# Variations on an antibody Fv against a phage protein

The starting design was an antibody Fv whose heavy chain (HC) and light chain (LC) sat across a helix of the target, a phage protein, and reached into the neighbouring loops. All structures and outcomes here were computed, and none was tested by experiment.

Target sequence: MYTVNDVMYSLRKSLEEFAPTTWVYDGVSLMGKAKPFLTIESLTGTIDRYSKDNYVRNHLIQIGVYSDTVSNRNELQDRIIDRLERRPIDLYDTSSKAPTLVGFLYAEVSSFEPIPQEDGTQITAKHRSFITITIQN

Starting design: VH: QVELVQSGAEVKKPGESLKISCKGSGYDFTEHRFGWVRQAPGKGLEWMGIIYTVLSITRYSPSFQGQVTISADKSISTAYLQWSSLKASDTAMYYCATLPSRRLLQDYWGQGTLVTVSS VL: DIALTQPASVSGSPGQSITISCTGTSSVDLGNGDVSWYQQHPGKAPKLMIYDLFNRPSGVSNRFSGSKSGNTASLTISGLQAEDEADYYCSSYSESLQTYVFGGGTKLTVL

Predicted starting complex, target first:
Amino acid sequence: MYTVNDVMYSLRKSLEEFAPTTWVYDGVSLMGKAKPFLTIESLTGTIDRYSKDNYVRNHLIQIGVYSDTVSNRNELQDRIIDRLERRPIDLYDTSSKAPTLVGFLYAEVSSFEPIPQEDGTQITAKHRSFITITIQN
Amino acid sequence: QVELVQSGAEVKKPGESLKISCKGSGYDFTEHRFGWVRQAPGKGLEWMGIIYTVLSITRYSPSFQGQVTISADKSISTAYLQWSSLKASDTAMYYCATLPSRRLLQDYWGQGTLVTVSS
Amino acid sequence: DIALTQPASVSGSPGQSITISCTGTSSVDLGNGDVSWYQQHPGKAPKLMIYDLFNRPSGVSNRFSGSKSGNTASLTISGLQAEDEADYYCSSYSESLQTYVFGGGTKLTVL
């Protein structure tokens, strides 16, 4: 059974081919980061349990796409969605001192949406969008 | 086969501009990251910066920020390193390289471009 | 200054095993980071020997292995051979610098 850390490490490795990618959790600040960049954030997870020893974890993950222009944001978003829909993500086991390739993850894109600019929107957050995915393991 | 071919050696004077190139072949240039590496005579390797070719996203090491420009032309699979005003301390060997990726199975390095800057 | 610390030199005899260390500094925390190792012979471009701490690219001998303990990564060369004599560099991504860095390099001499 692979952990949230394994899933997030593996997803970051796949997205790093497109742009700088930061894992967002408590205490991480995006202030001052040079755009464009990506973020990944683990959201609510669920468990589908069929028996004591037979269950599936559902990882809900938000991918943030931050860019200086709407056009580049959209292009980056489209490239990421295409990548995730076309082929699996390499899965790494991070429990040892060195990550080990141990399999594949399949991401399902459930939504993608631009985040409107509002009053008080920080410059870093301008022209961002979110891609929401589910990864089962 | 994947190959990175760099432009030839350059001899320049301080204050002159220079743009050197790294042409890639044998792979999809648009889905990889490239870096430029400096090695001064008798010294170690230094990452100067990297480029994500999807949207030409660049990131520079602090000592090179504002000192050089990294760019790419995807239509000819070529990355560039450019100075607007060379200094004698820019005398070095310059390599382009792919960053580690499982899709490439191994890294690839250009042959190097020797830049000599002297009065 | 230097973001990754390596010994300036190491030496060994043919057939021995040697280890080259790479220790993180205030600007690079190797505890959660990946490390790559590069070999450079005189007059030649560097060659990747290890990436993501322990993975060998295609064509790299299994005599080369990588590991990490805390904030120190290590490259181990077993069955040392004359052609292993070269300079070795570690490299890692620095989140604080938002870029990749090299260590200072280690000259390996085969006696």
């Amino acid at each position: 059974m692979y952990t949230v850390n394994d899933v997030m490490y593996s997803l970051r490795k796949s997205l790093e081919e497109f742009a700088p990618t930061t894992w967002v959790y408590d205490g991480v600040s995006l202030m001052g980061k040079a755009k464009p960049f990506l973020t990944i954030e683990s959201l609510t997870g669920t468990i589908d349990r069929y028996s004591k020893d037979n269950y599936v974890r559902n990882h809900l993950i938000q991918i943030g796409v931050y860019s200086d222009t709407v056009s580049n944001r959209n292009e980056l978003q489209d490239r990421i969605i295409d990548r995730l829909e076309r082929r699996p993500i390499d899965l790494y086991d991070t429990s040892s001192k060195a990550p080990t390739l141990v399999g594949f993850l399949y991401a399902e894109v459930s939504s993608f949406e631009p985040i409107p600019q509002e009053d008080g929107t920080q410059i870093t957050a301008k022209h961002r969008s979110f891609i929401t995915i589910t990864i089962q393991n | 086969q994947v190959e990175l071919v760099q432009s030839g050696a350059e001899v320049k004077k301080p204050g002159e501009s220079l743009k050197i190139s790294c042409k890639g072949s044998g792979y999809d240039f648009t889905e990889h990251r490239f870096g430029w590496v400096r090695q001064a005579p008798g010294k170690g390797l230094e990452w100067m910066g990297i480029i994500y070719t999807v949207l030409s996203i660049t990131r520079y090491s602090p000592s090179f920020q504002g000192q050089v420009t990294i760019s790419a032309d995807k239509s000819i699979s070529t990355a560039y390193l450019q100075w607007s005003s060379l200094k004698a301390s820019d005398t070095a060997m310059y390599y382009c390289a792919t960053l580690p990726s499982r899709r490439l199975l191994q890294d690839y390095w250009g042959q190097g471009t020797l830049v000599t800057v002297s009065s | 200054d230097i973001a990754l610390t390596q010994p300036a030199s190491v030496s060994g005899s043919p057939g021995q095993s040697i280890t080259i260390s790479c220790t993180g500094t205030s600007s690079v925390d190797l505890g959660n980071g990946d490390v790559s190792w590069y070999q450079q012979h005189p007059g030649k471009a560097p060659k990747l020997m290890i990436y993501d701490l322990f993975n060998r690219p295609s064509g790299v001998s299994n005599r080369f292995s990588g590991s990490k303990s805390g904030n120190t990564a290590s490259l181990t060369i077993s069955g040392l051979q004359a052609e292993d004599e070269a300079d070795y560099y570690c490299s890692s991504y620095s989140e604080s610098l938002q870029t990749y860095v090299f260590g200072g390099g280690t000259k390996l001499t085969v006696l």

Numbering is sequential along each chain rather than by an antibody scheme. Binder residues are marked HC or LC, and unmarked residues belong to the target.

HC Y52 lay over E16, F18, A19 and P20, where the helix ended, while HC R59 hydrogen-bonded to the loop backbone at A34 and P36. LC D34 and LC D52 formed salt bridges with K13 on the helix, and LC E95 formed one with K33. LC L53 and LC F54 rested against the loop around A98.

## 1. HC H32N and HC R59I

HC H32N with HC R59I was strongly disfavored by the calculation. The histidine had only grazed E17, whereas the arginine had donated hydrogen bonds to the target backbone, which an isoleucine side chain cannot do. That was the likelier cause, although no reliable pose emerged to confirm it.

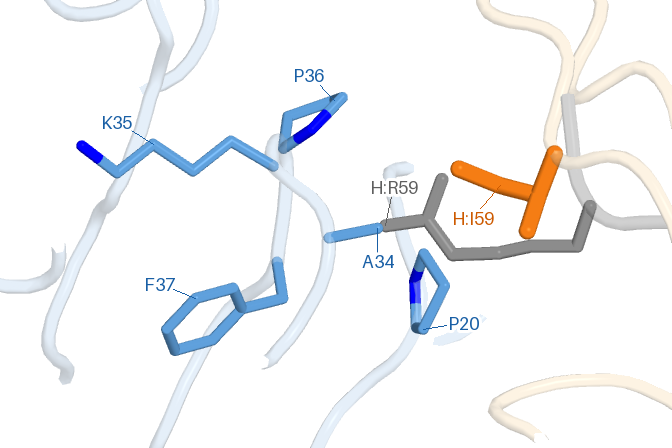
HC R59I is shown with the old side chain in gray, the new one in orange, and target P20 and A34 to F37 in blue. In every panel, a dashed line is a polar contact in that particular model; the text goes by what most predictions agree on, which may be fewer bonds.

## 2. HC I57T and LC D52L

Combining HC I57T and LC D52L gave a predicted loss against the start. The complex could not be placed confidently, but threonine offered less nonpolar surface for A19 and P36, and leucine lacked the charge to pair with K13. Either could have mattered.

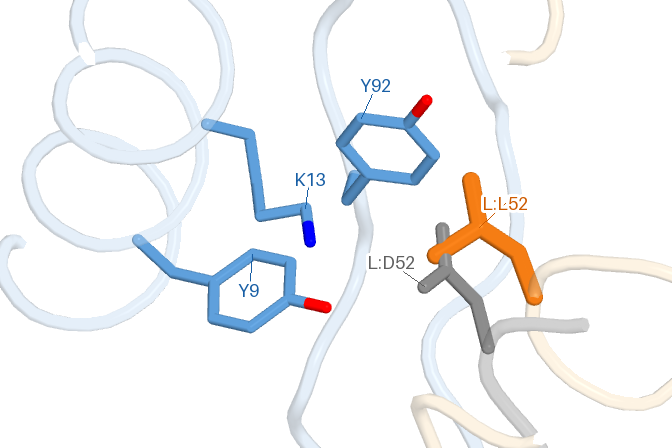
LC D52L is shown with target Y9, K13 and Y92.

## 3. LC G33Y and LC E95D

LC G33Y with LC E95D was expected to enhance affinity, making this the best design so far. The tyrosine leaned on R12, where glycine had made no lasting contact. The aspartate kept the K33 salt bridge and added hydrogen bonds with T22 and, through backbone, K33. Nearby, LC N32 engaged R12 and LC Q98 met K33 and A34, though HC I57 lost touch with A19. Both mutations plausibly contributed.

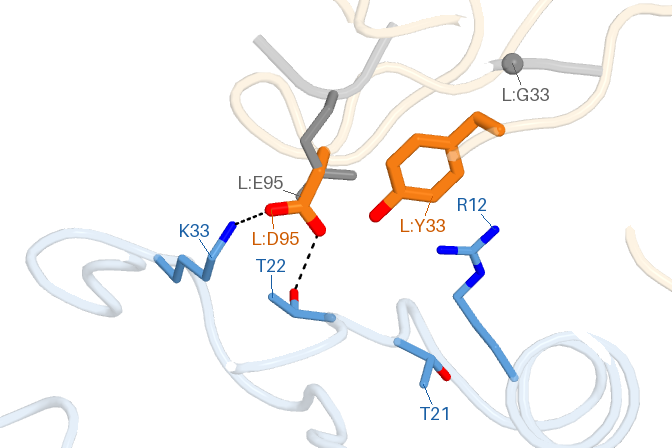
LC E95D and LC G33Y are shown with target R12, T21, T22 and K33.

## 4. HC R59L and LC L53I

Adding HC R59L and LC L53I to design 3 brought a large predicted loss. No dependable pose resulted. The LC mutation only rearranged a hydrophobic side chain beside P99, so suspicion fell on the removal of the arginine's hydrogen bonds to the backbone of A34, K35 and P36.

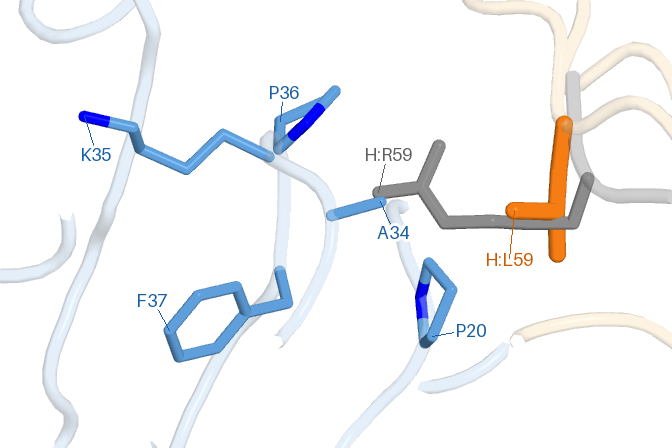
HC R59L is shown beside target P20 and A34 to F37.

## 5. LC D95Y and LC Y100H

The calculation heavily disfavored LC D95Y with LC Y100H, and left the binding geometry unresolved. LC Y100 had scarcely reached E16, while LC D95 had held both T22 and K33. A bulky, neutral ring could not reproduce that salt bridge, which suggested it was the costlier mutation.

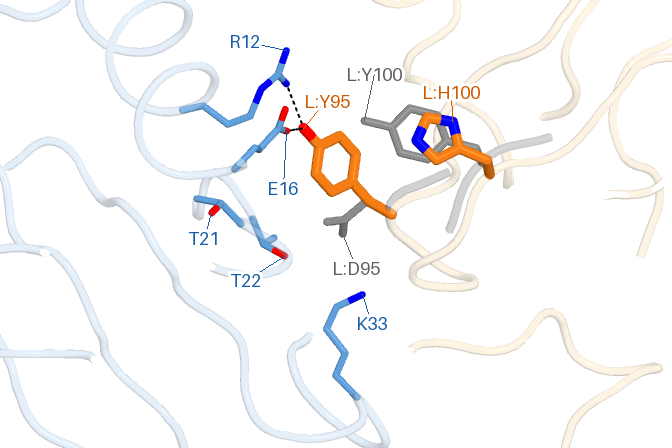
LC D95Y and LC Y100H are shown with target R12, E16, T22 and K33.

## 6. HC R33Y and LC F54M

HC R33Y together with LC F54M was expected to reduce affinity sharply. The arginine had merely brushed E16 and E17, and the phenylalanine had rested on A98. Losing a positive charge near two glutamates may have hurt, but these light contacts did not explain so large a drop, and the variant had no trustworthy pose.

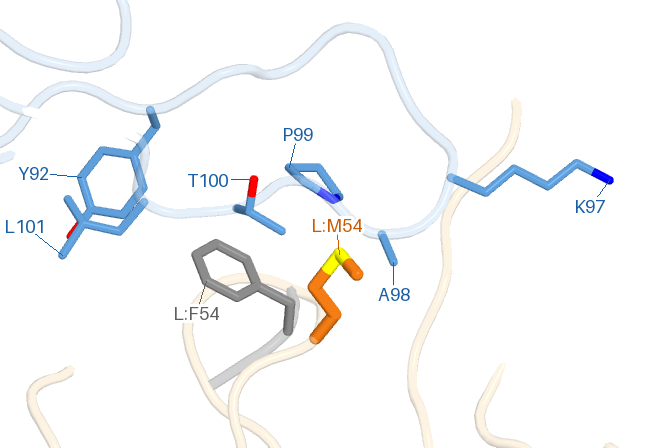
LC F54M, overlaid on the earlier design's pose, is shown with target Y92 and K97 to L101.

## 7. LC L53V and LC D95E

LC L53V and LC D95E produced a predicted gain over design 3, and this became the best design so far. Valine touched both A98 and P99, where leucine had touched only P99. The restored glutamate still held T22 and the K33 salt bridge, though without the backbone hydrogen bond, and HC Y52 picked up contact with E16. The compact valine may have fitted the loop better, but its effect was not isolated.

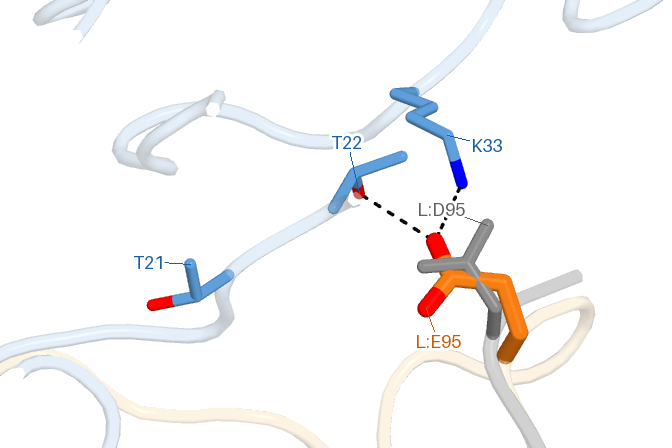
LC D95E is shown with target T21, T22 and K33.

## 8. HC R102Q and LC F54Y

HC R102Q with LC F54Y left predicted affinity essentially unchanged, so design 7 was kept. Glutamine exchanged a salt bridge with D90 for hydrogen bonds to S14, R83 and D90, plus a backbone hydrogen bond with E17. Tyrosine stayed on A98 but lost P99. Gains and losses may have cancelled, since polar groups give up bonds to water when they join an interface.

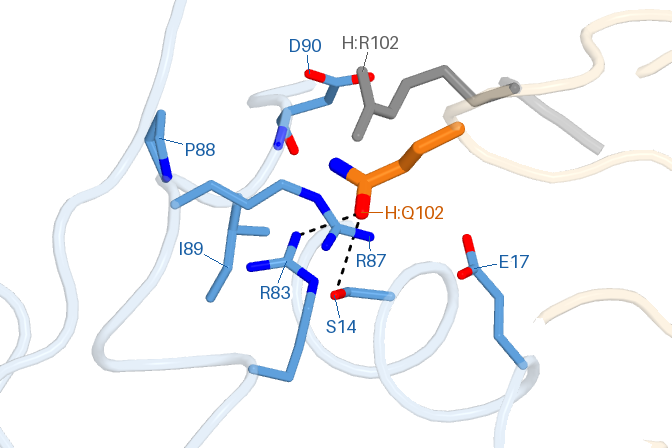
HC R102Q is shown among target S14, E17, R83, R87 and D90.

## 9. LC Y33I and LC E95I

LC Y33I paired with LC E95I was strongly disfavored relative to design 7, and the calculation found no convincing placement. One mutation removed the ring that had lain against R12, and the other removed the carboxylate serving T22 and K33. Isoleucine was probably a poor match for these polar partners.

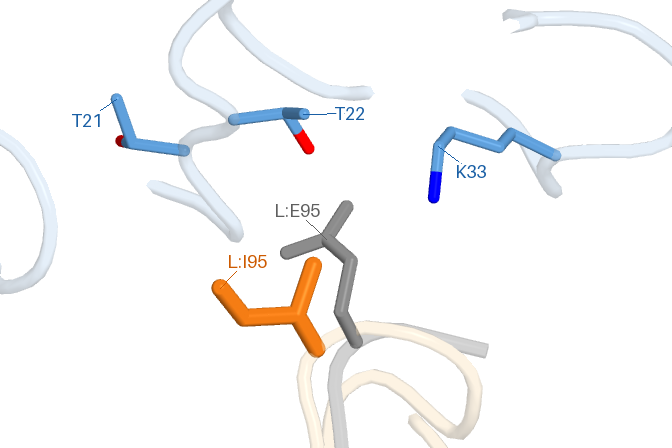
LC E95I is shown with target T21, T22 and K33.

## 10. HC R33Y and HC R59E

With HC R33Y and HC R59E, the predicted loss was large and the pose uncertain. Glutamate accepts hydrogen bonds, so it was ill suited to replace arginine against the backbone carbonyls of A34 to P36. However, HC R33Y, near E16 and E17, had also featured in design 6 and may have shared the blame.

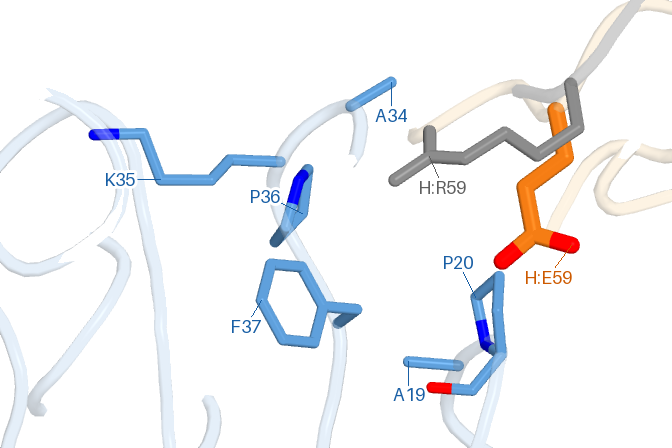
HC R59E, overlaid on the earlier design's pose, is shown with target A19, P20 and A34 to F37.

## 11. HC L55T and LC F54A

HC L55T with LC F54A was favored by the calculation and replaced design 7 as the best design so far. Leucine had leaned on E75 and L76, whereas threonine settled against F18 and hydrogen-bonded to its backbone. Carbonyls at a helix end often lack partners, so a small hydroxyl plausibly suited this spot.

Alanine gave up most of the phenylalanine's contact with A98 and P99, suggesting the ring was dispensable. Elsewhere, HC Y52 gained contact with E17, and HC R102 traded its D90 salt bridge for a hydrogen bond to Y92. Neither mutation could be credited alone.

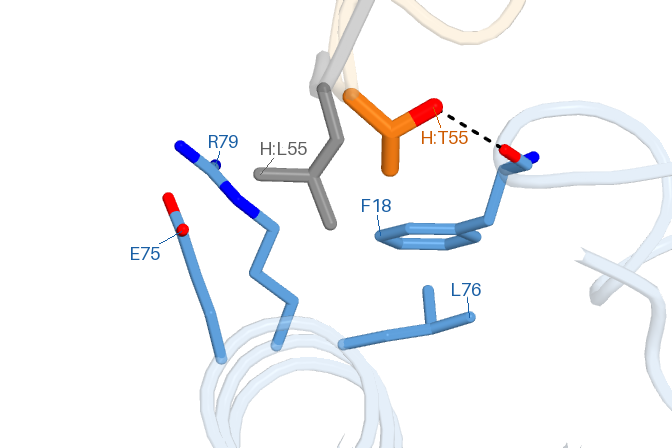
HC L55T is shown with target F18, E75, L76 and R79.

## 12. HC H32A and LC E95R

Introducing HC H32A and LC E95R into design 11 was expected to reduce affinity greatly. The histidine had made no consistent contact, while the glutamate had bonded to T22 and K33. Repulsion between arginine and K33 was a reasonable inference, though no firm pose supported it.

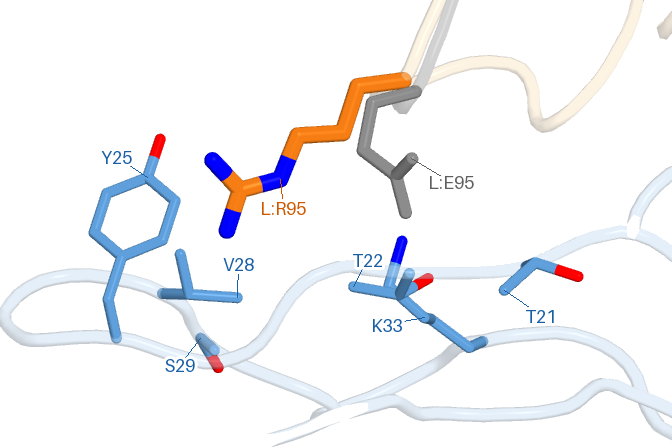
LC E95R, overlaid on the earlier design's pose, is shown with target T22, Y25, S29 and K33.

## 13. HC Y52R and HC R102V

HC Y52R and HC R102V caused a steep predicted loss, with no well-defined complex. The tyrosine had covered E16 through P20, a surface that flexible arginine might cover less well. Valine was probably too short to reach Y92 and L101, and its side chain could not keep the Y92 hydrogen bond.

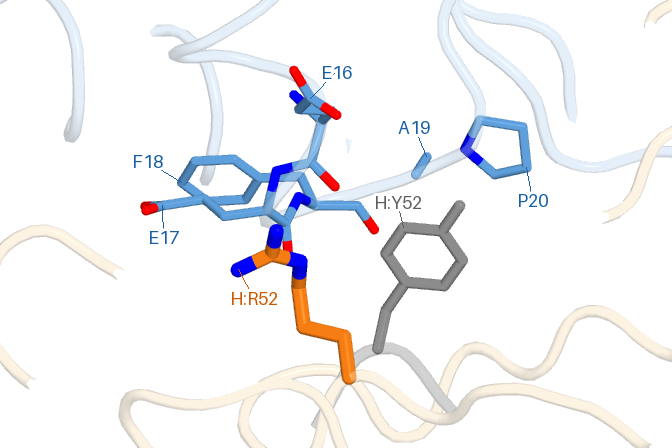
HC Y52R, overlaid on the earlier design's pose, is shown with target E16 to P20.

## 14. HC T55N and LC E95R

HC T55N with LC E95R was strongly disfavored by the calculation and yielded no reliable pose. Asparagine could in principle have kept threonine's hydrogen bond to F18, but the accompanying charge reversal beside K33 made it impossible to judge separately.

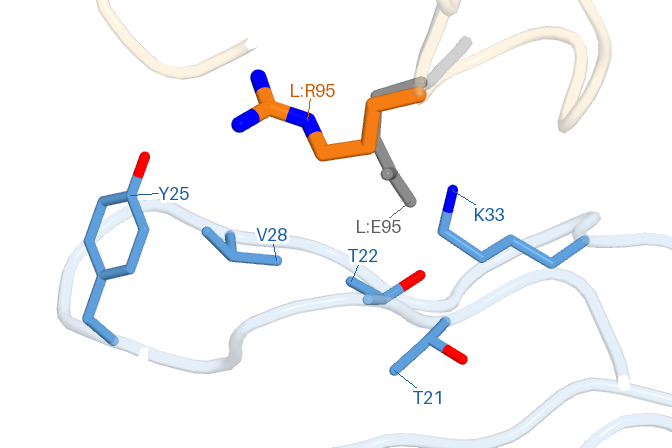
LC E95R, overlaid on the earlier design's pose, is shown near target T22, Y25, V28 and K33.

## 15. HC T55V and LC E95R

Pairing HC T55V with LC E95R gave a large predicted loss, again without a secure placement. Valine resembled threonine in shape but lacked the hydroxyl for the F18 backbone. LC E95R had now fared badly with three different partners, which pointed to it as the common cause.

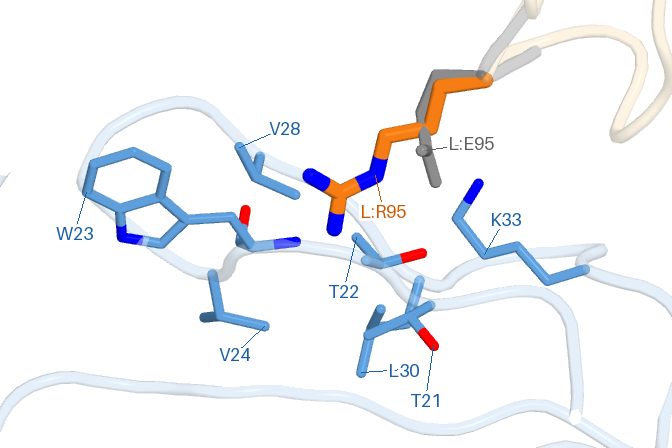
LC E95R, overlaid on the earlier design's pose, is shown with target T21 to V24, L30 and K33.

## 16. HC R59I and LC V53G

HC R59I with LC V53G was expected to reduce affinity severely. Isoleucine kept only the contact with P20, losing the arginine's hydrogen bonds to A34, K35 and P36. Glycine just skimmed A98, where valine had met both A98 and P99. LC D34 gained contact with P99, while HC I57 lost A19. The lost backbone bonds fitted the earlier results at HC 59, although the missing valine may also have counted.

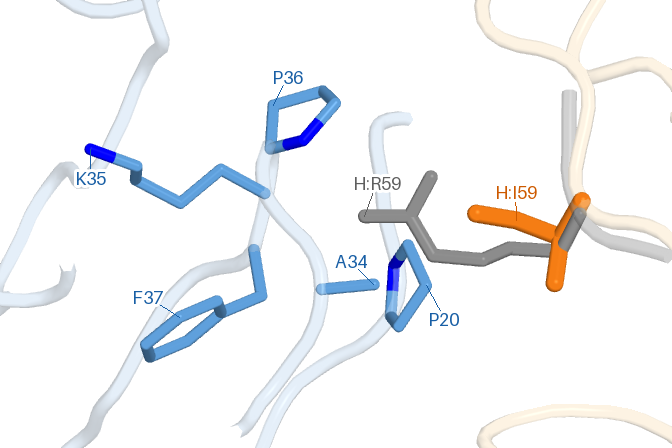
HC R59I is shown with target P20 and A34 to F37.

## The final design and what the target wants

Design 11 was the best overall, with a confidently modelled interface and a large predicted gain over the start. It carried HC L55T, LC G33Y, LC L53V and LC F54A.

Final design: VH: QVELVQSGAEVKKPGESLKISCKGSGYDFTEHRFGWVRQAPGKGLEWMGIIYTVTSITRYSPSFQGQVTISADKSISTAYLQWSSLKASDTAMYYCATLPSRRLLQDYWGQGTLVTVSS VL: DIALTQPASVSGSPGQSITISCTGTSSVDLGNYDVSWYQQHPGKAPKLMIYDVANRPSGVSNRFSGSKSGNTASLTISGLQAEDEADYYCSSYSESLQTYVFGGGTKLTVL

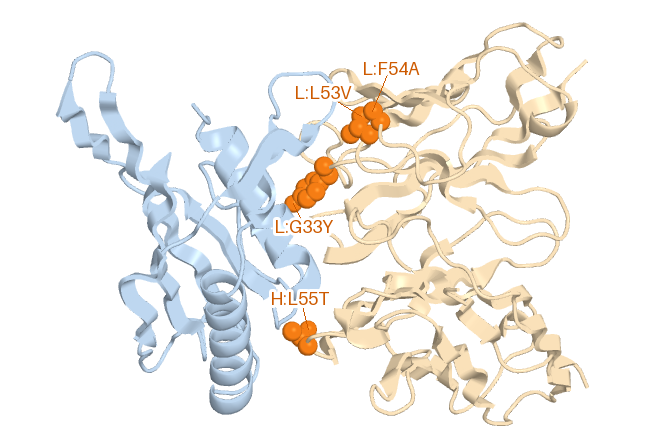
The whole final complex is shown with the target in pale blue, the binder in pale orange and the side chains that differ from the start as orange spheres.

The predictions most consistently favored arginine at HC 59, donating hydrogen bonds to the A34 to P36 backbone, and glutamate or aspartate at LC 95, engaging T22 and K33. Along the helix, the favored design had tyrosines at HC 52 over E16 to P20 and at LC 33 against R12, threonine at HC 55 beside F18, and complementary charges: HC R33 for E16, and LC D34 and LC D52 for K13. Small side chains sufficed near A98, with valine at LC 53 and alanine at LC 54, while HC 102 appeared to accept arginine or glutamine.

Because mutations came in pairs, these preferences remain inferences. The predictions argued most strongly against hydrophobic or acidic residues at HC 59 and hydrophobic, aromatic or basic residues at LC 95, and more tentatively against giving up the ring at HC 52 or the charges at HC 33 and LC 52.